Substitutions in a nanobody designed against SbsC

The target is the S-layer protein SbsC C-terminal domain-containing protein.

Target sequence: MTSLTVTSVAGSTSGSTAITVEPGLSSGNSYKYKTAANPTMPSTGQECKTGYTAWKGTDDIAATAGQKIVVAEVDANNKCVGAGMTAVTVKE

Starting nanobody, numbered sequentially along the chain: QVQLQESGGGLVEAGGSLRLSCLGSGLPFSEDAVGWFRQAPGKEREFVASITSSGRYTNYADSVKGRFTISRDNAKNTVYLQMSSLKPEDTAVYYCAGSDRNRRAVWGQGTQVTVSS

Computed backbone of the complex, before any changes:
Amino acid sequence: MTSLTVTSVAGSTSGSTAITVEPGLSSGNSYKYKTAANPTMPSTGQECKTGYTAWKGTDDIAATAGQKIVVAEVDANNKCVGAGMTAVTVKE
Amino acid sequence: QVQLQESGGGLVEAGGSLRLSCLGSGLPFSEDAVGWFRQAPGKEREFVASITSSGRYTNYADSVKGRFTISRDNAKNTVYLQMSSLKPEDTAVYYCAGSDRNRRAVWGQGTQVTVSS
């Protein structure tokens, strides 16, 4: 499973964060994310469905100060092939 | 247009303390959350601490919790990172980051912190 470097900075509107992921998205894959106080990292091949939100990789994400975000890269069957986590920075 | 400049790094013995400063210009600094990140040679950049624009909410990486304190003085456009009980593992270049008007991270040039045993 690929380790993703996830960076959070304040988003453009109150209550949002802007997320950057490295390395970039592989062809045919997509992103999912989950925010929580202590989210669990997915395992390789885990189906990222319950509790995950689809994300195209460019939009601000709504979050609350004190949360962490897990970003998962998933294949066409929503199975995890990469993941990373960071503390969330939000715009007040 | 947005400019951040870190200062306060240096060489310190293990168990020692340093205070880093992040001076901001070019944006209403008081309207932006600021984060501290660090990168050791051969490692990926990692989150250290963040503070919201008002200073109301702070967050810390587990590895620094209880030893580092982030704060801000919006009248001076400055965010601080007070580092205590420093360990050799804290050796890194420390960067502060904000966001620009396009939601991109804006990074300072970094300040070196070296913790000797």

All structures and binding outcomes described here come from computation, and none has been measured.

The first mutant, G55F+S99Y, is predicted to bind the target far worse than the starting design. In the nanobody's CDR3, S99 rests against target V9 and hydrogen-bonds to the backbone of target A10, while G55 in CDR2 has no lasting contact. A tyrosine may be too large for the serine's place, but the mutant cannot be positioned reliably, and either substitution could be responsible. The starting design remains the running best.

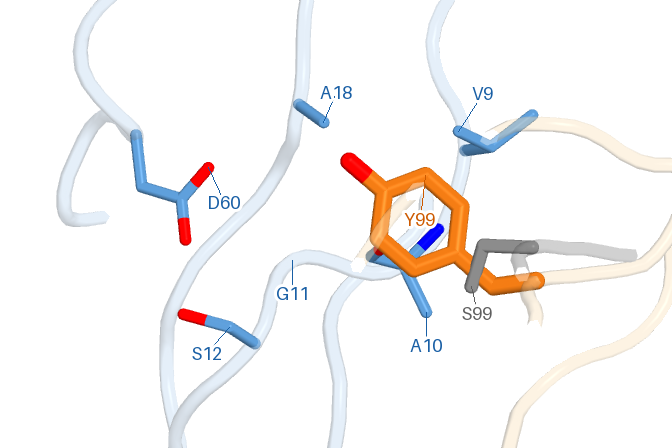
S99Y overlaid on the earlier pose, with the old side chain in gray, the new one in orange and target residues, including V9, A10 and G11, in blue. Only one of the repeated predictions is pictured each time, with dashes for its possible hydrogen bonds; the discussion ignores those that don't recur across predictions.

Computed for S53T+S99D: much weaker binding to the target. The binder's S53, in CDR2, hydrogen-bonds to target E92 through both backbone and side chain. Threonine keeps the hydroxyl but adds a methyl branch, while aspartate at 99 would bring a negative charge beside the target's nonpolar V9. Either could be costly, and no dependable bound structure emerges to separate them.

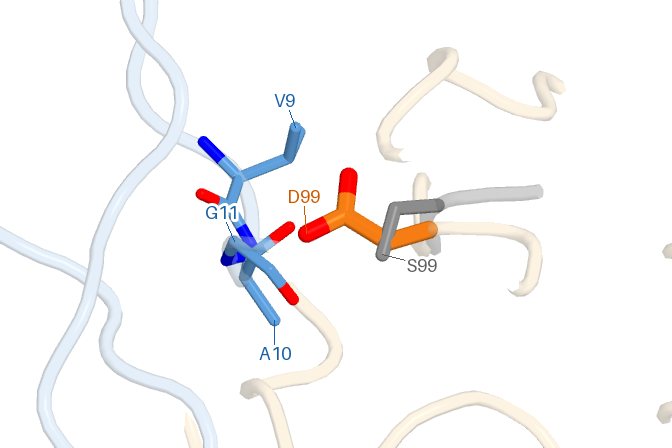
S99D overlaid on the earlier pose, beside target V9, A10 and G11.

S50I+S54F seems to diminish predicted affinity sharply. Of these CDR2 serines, S50 only grazes target V88 and T89, whereas S54 hydrogen-bonds to target E92 through backbone and side chain. Phenylalanine has no hydroxyl to offer that carboxylate, and isoleucine makes position 50 bulkier and nonpolar. Lost polar bonding is a plausible cause, though the mutant's placement is uncertain.

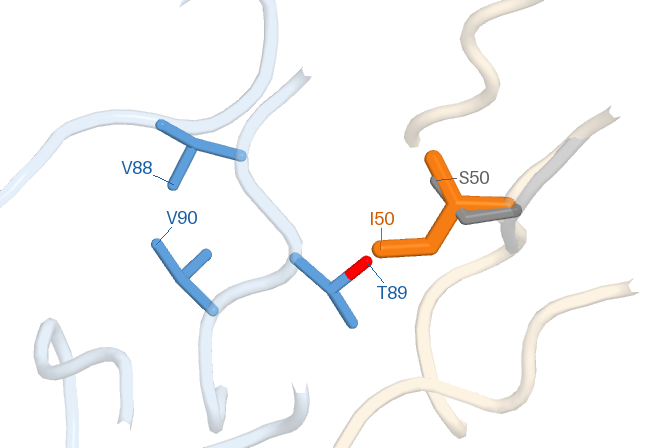
S50I overlaid on the earlier pose, beside target V88, T89 and V90.

Given S50G, the mutant is expected to fall far short of the running best in binding the target. This single substitution shows that even a lightly contacting residue can matter. Glycine removes the side chain that brushes target V88 and T89, and the complex no longer has a trustworthy arrangement. The site may need a polar group, or glycine may loosen the base of CDR2.

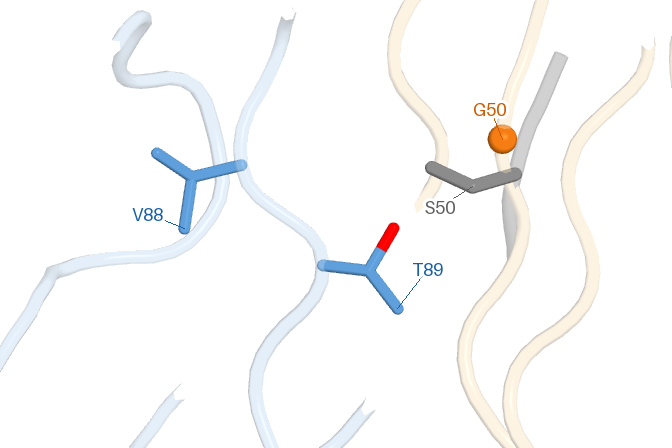
S50G with target V88 and T89.

Binding-wise, the A105I mutant is predicted to be impaired, though less severely than the preceding ones. The binder's A105, in CDR3, sets its methyl group against target V9. Isoleucine is also hydrophobic, yet yields no reliable bound structure, which suggests that a larger, branched side chain fits poorly here. Alanine stays.

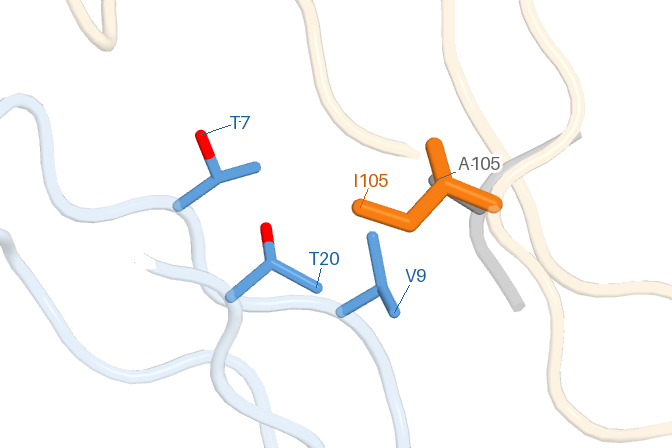
A105I with target T7, V9 and T20.

The A33V+S99F mutant is modelled as binding the target far worse. The binder's A33, in CDR1, makes glancing contact with target A10, T89 and V90, and valine adds bulk there. Phenylalanine at 99 adds more, and lacks the serine hydroxyl suited to the backbone of target A10. Crowding is a reasonable guess, but the new contacts are unresolved and neither substitution is tested alone.

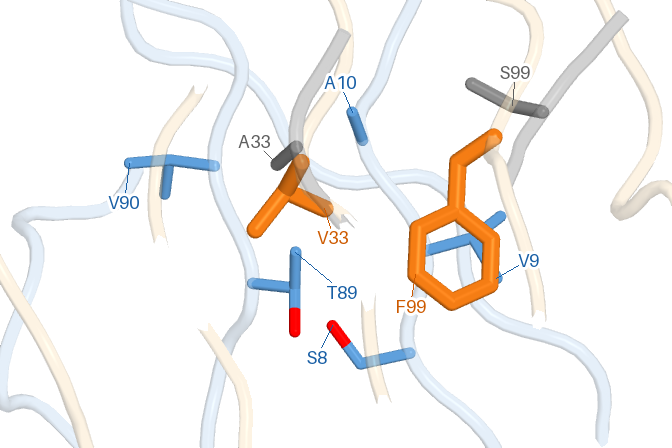
A33V+S99F overlaid on the earlier pose, near target V9, A10, T89 and V90.

For G55N+S99W, the computed result is much weaker binding, with no credible placement on the target. Tryptophan is the largest side chain that could replace the small serine lying against target V9 and A10. Each aromatic at binder position 99 accompanies a large loss, consistent with limited room. Still, the binder's G55 could matter to the shape of CDR2 despite lacking a stable contact.

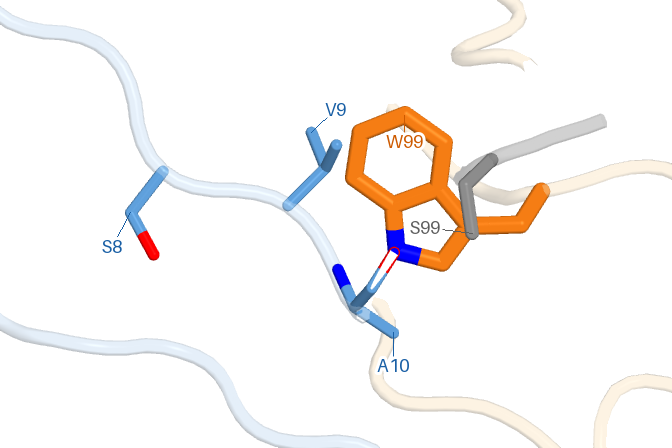
S99W overlaid on the earlier pose, beside target S8, V9 and A10.

E31R+R103P appears to reduce modelled affinity greatly. The binder's R103, in CDR3, lies against target S12 and D60 and forms a salt bridge with the latter. Proline removes that reach and charge and constrains the loop. In CDR1, E31 bonds through its backbone to target K91, so arginine there could bring like charges together. With the mutant's position unclear, both explanations remain open.

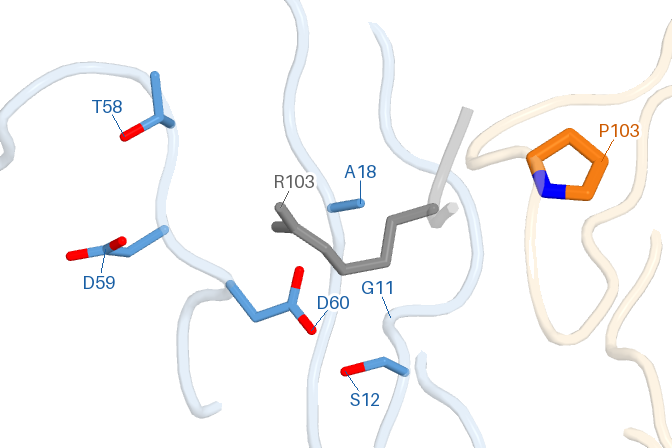
R103P overlaid on the earlier pose, near target S12, T58, D59 and D60.

Given S50N+T52S, the mutant is expected to surpass the running best in binding the target. Where the binder's S50 hardly reaches, N50 hydrogen-bonds to target T89 and the backbone of target V88, probably because its amide extends farther and can both donate and accept. Meanwhile, binder position 52 gives up its hydrogen bond and close packing with target E92, and the binder's Y57 settles against that glutamate. Asparagine is the likelier source of the gain, although it is not isolated. Both substitutions enter the running best.

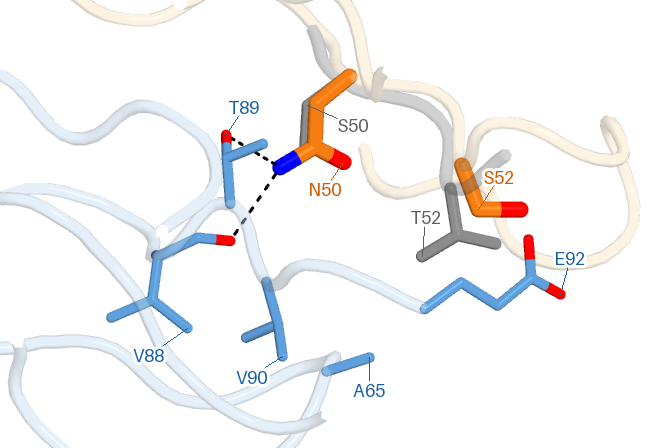
S50N+T52S with target A65, V88, T89, V90 and E92.

In predicted binding, the E31Q+D32L mutant is badly impaired. The binder's E31 uses its backbone to bond to target K91, which glutamine could also do in principle, and its neighbour D32 only skims target A10. These contacts do not explain the loss, and the mutant's own are undetermined. Removing two acidic side chains may disturb CDR1 itself.

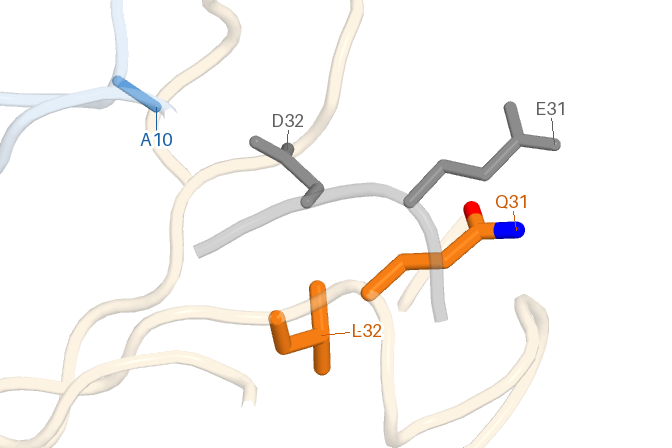
E31Q+D32L with target A10.

The S99N mutant is predicted to bind the target far worse, and here binder position 99 is changed alone. Asparagine is polar and only modestly larger than serine, yet the fit against target V9 and the A10 backbone gives way to an ill-defined complex. Hydrogen-bonding ability is apparently not enough, and the site probably depends on serine's size and geometry.

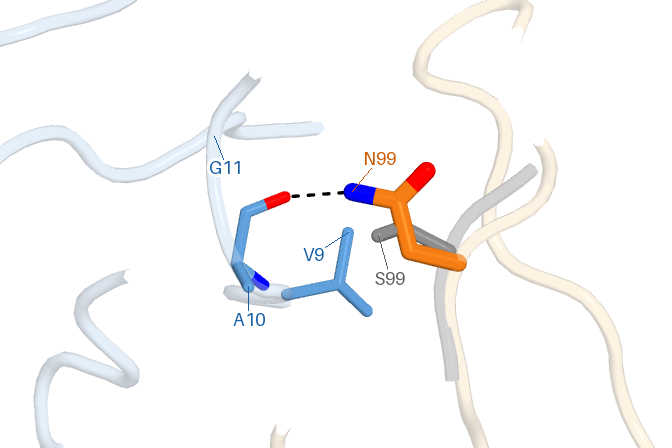
S99N with target V9, A10 and G11.

Computed for A33S+R103P: weaker binding to the target. The binder's S33 still brushes target A10 and T89, but no longer V90. In the running best, R103 packs only against target S12, and proline keeps no persistent contact. The whole nanobody also shifts. Its S52 gains packing with target E92, and its N59 meets target A87 and bonds to the V88 backbone. However, framework residues E44, R45 and F47 lose their contacts with target S3, T7 and A87, respectively, apparently a poor exchange.

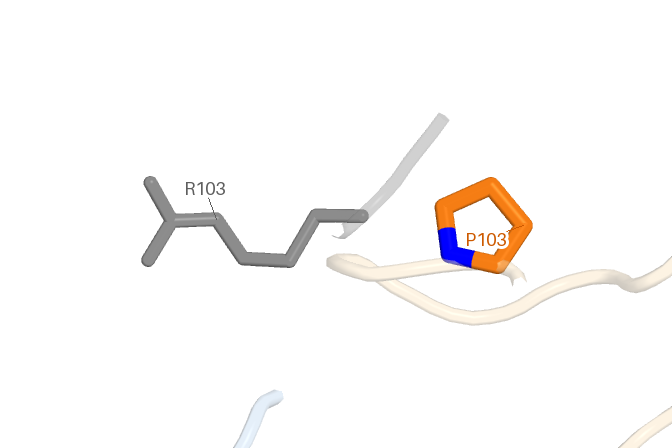
R103P with the old binder overlaid on the new pose and no target residue near enough to draw.

S52N+R103H seems to lower predicted affinity steeply, leaving the binding mode uncertain. Asparagine enlarges the binder's S52, which sits just within reach of target E92. Histidine is shorter than arginine and mostly neutral, so it may fail to reach target S12 or to complement the nearby acidic D60. The two effects cannot be separated.

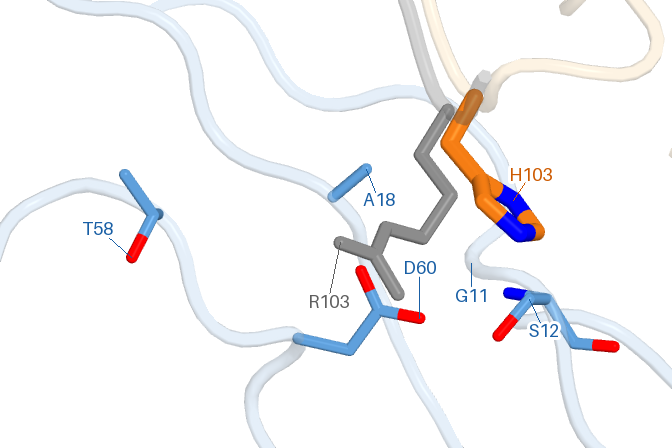
R103H from S52N+R103H overlaid on the earlier pose, near target S12, T58 and D60.

With S52D+R103H, the mutant is expected to fall well below the running best in binding, again without a convincing bound structure. Aspartate at binder position 52 could repel target E92. The large loss with either a neutral or an acidic residue there casts suspicion on the shared histidine, although both replacements at 52 might also be harmful.

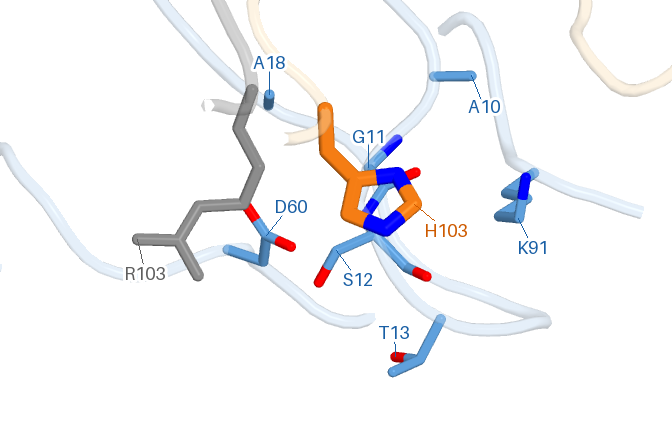
R103H from S52D+R103H overlaid on the earlier pose, near target G11, S12, T13 and D60.

Binding-wise, the R56K+N59Q mutant is predicted to be improved. In CDR2, K56 touches target E92 as lightly as the arginine does. The binder's N59 only grazes target G66 and A87, but Q59 packs against G66 and hydrogen-bonds to the backbones of target G66 and Q67. Glutamine's extra methylene plausibly brings the amide within range of this loop, though lysine may contribute too. Elsewhere, binder E44 bonds to target T5, binder R103 bonds to the backbone of target T58, and binder S52 replaces Y57 in packing against target E92. This becomes the running best.

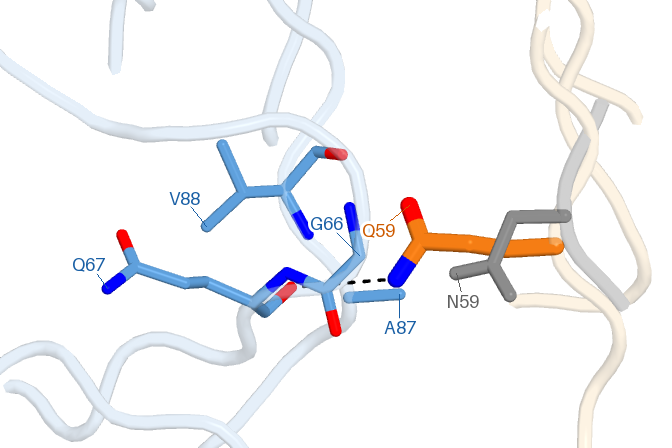
N59Q with target G66, Q67, A87 and V88.

The S52T mutant is modelled as binding the target better. It restores the binder's original threonine and is carried forward. Both serine and threonine lie against target E92, so the contacts alone do not explain the gain. The extra methyl may give a snugger fit or steady CDR2. The result also hints that T52S was merely a passenger alongside S50N.

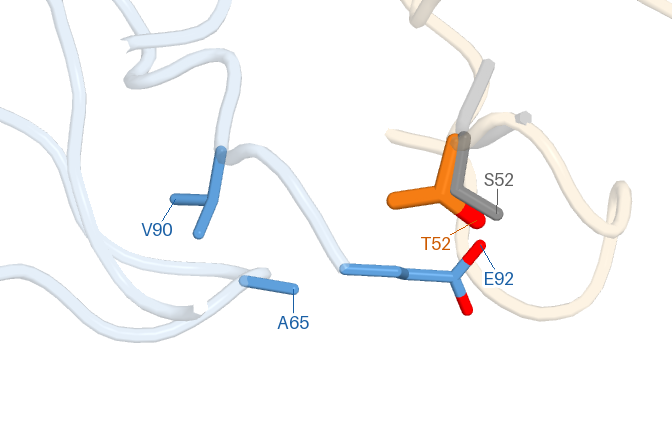
S52T with target A65, V90 and E92.

Computed for R103S: much weaker binding to the target. In the current running best, R103 packs against target S12 and D60 and forms the salt bridge with D60. Serine is short and uncharged, and the mutant cannot be placed with confidence. This substitution isolates the arginine's importance, which probably lies in its combination of length and positive charge.

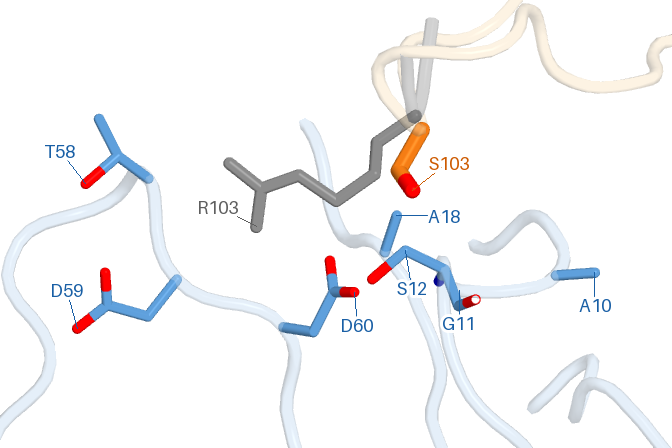
R103S with target residues including S12, T58, D59 and D60.

N50S+R103Y seems to diminish computed affinity greatly. The binder's S50 keeps a hydrogen bond to target T89 but loses the one to the V88 backbone. Its Y103 still lies against target S12, but has neither packing nor a salt bridge with D60. The nanobody shifts as well, so binder Q59 loses its bond to the target Q67 backbone and binder A105 leaves target V9. Bulk at 103 apparently cannot replace charge, though both substitutions may share in the loss. Neither is kept.

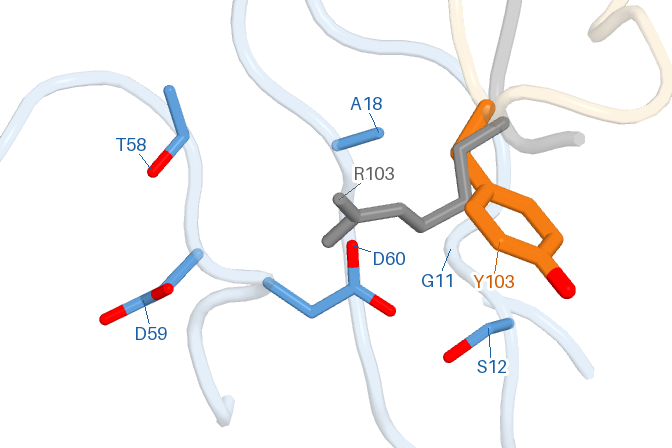
R103Y with target residues including S12, T58, D59 and D60.

The best design overall carries S50N+R56K+N59Q. It is predicted to bind far better than the starting nanobody, with moderate confidence in the modelled interface.

Final sequence: QVQLQESGGGLVEAGGSLRLSCLGSGLPFSEDAVGWFRQAPGKEREFVANITSSGKYTQYADSVKGRFTISRDNAKNTVYLQMSSLKPEDTAVYYCAGSDRNRRAVWGQGTQVTVSS

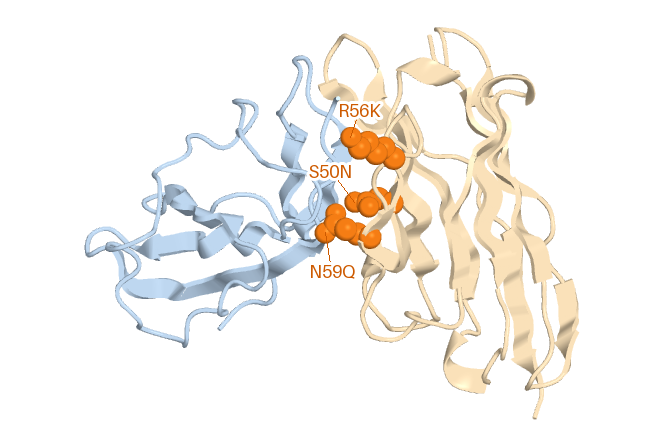
The final complex, with the target in pale blue, the binder in pale orange and the side chains of S50N+R56K+N59Q as orange spheres.

The predictions favor a binder whose CDR2 offers neutral, polar side chains of well-matched length. Amides suit positions 50 and 59, with N50 reaching target T89 and the V88 backbone, and Q59 reaching the backbone of target G66 and Q67. Small hydroxyl-bearing residues surround target E92: threonine is preferred to serine at binder position 52, and S53 and S54 supply hydrogen bonds. In CDR3, the favored residues are a small S99 against target V9 and A10, a compact A105 against target V9, and a long, positive R103 for target S12 and D60.

The rest of the modelled interface is untested by substitution. Binder F37, R45 and W107 meet target T7, binder E44 bonds to target T5, and the binder's aromatic F47 and Y57 rest on target A87 and A65, respectively.

The clearest things to avoid, each predicted to weaken binding on its own, are glycine at binder position 50, asparagine at 99, serine at 103 and isoleucine at 105. Paired substitutions argue less directly against aromatic or acidic residues at 99, other replacements of R103, and changes to the acidic CDR1 pair or to the serines facing target E92. Added hydrophobic bulk is generally disfavored in these mutants, while the predicted gains accompany small adjustments to side chains that are already polar.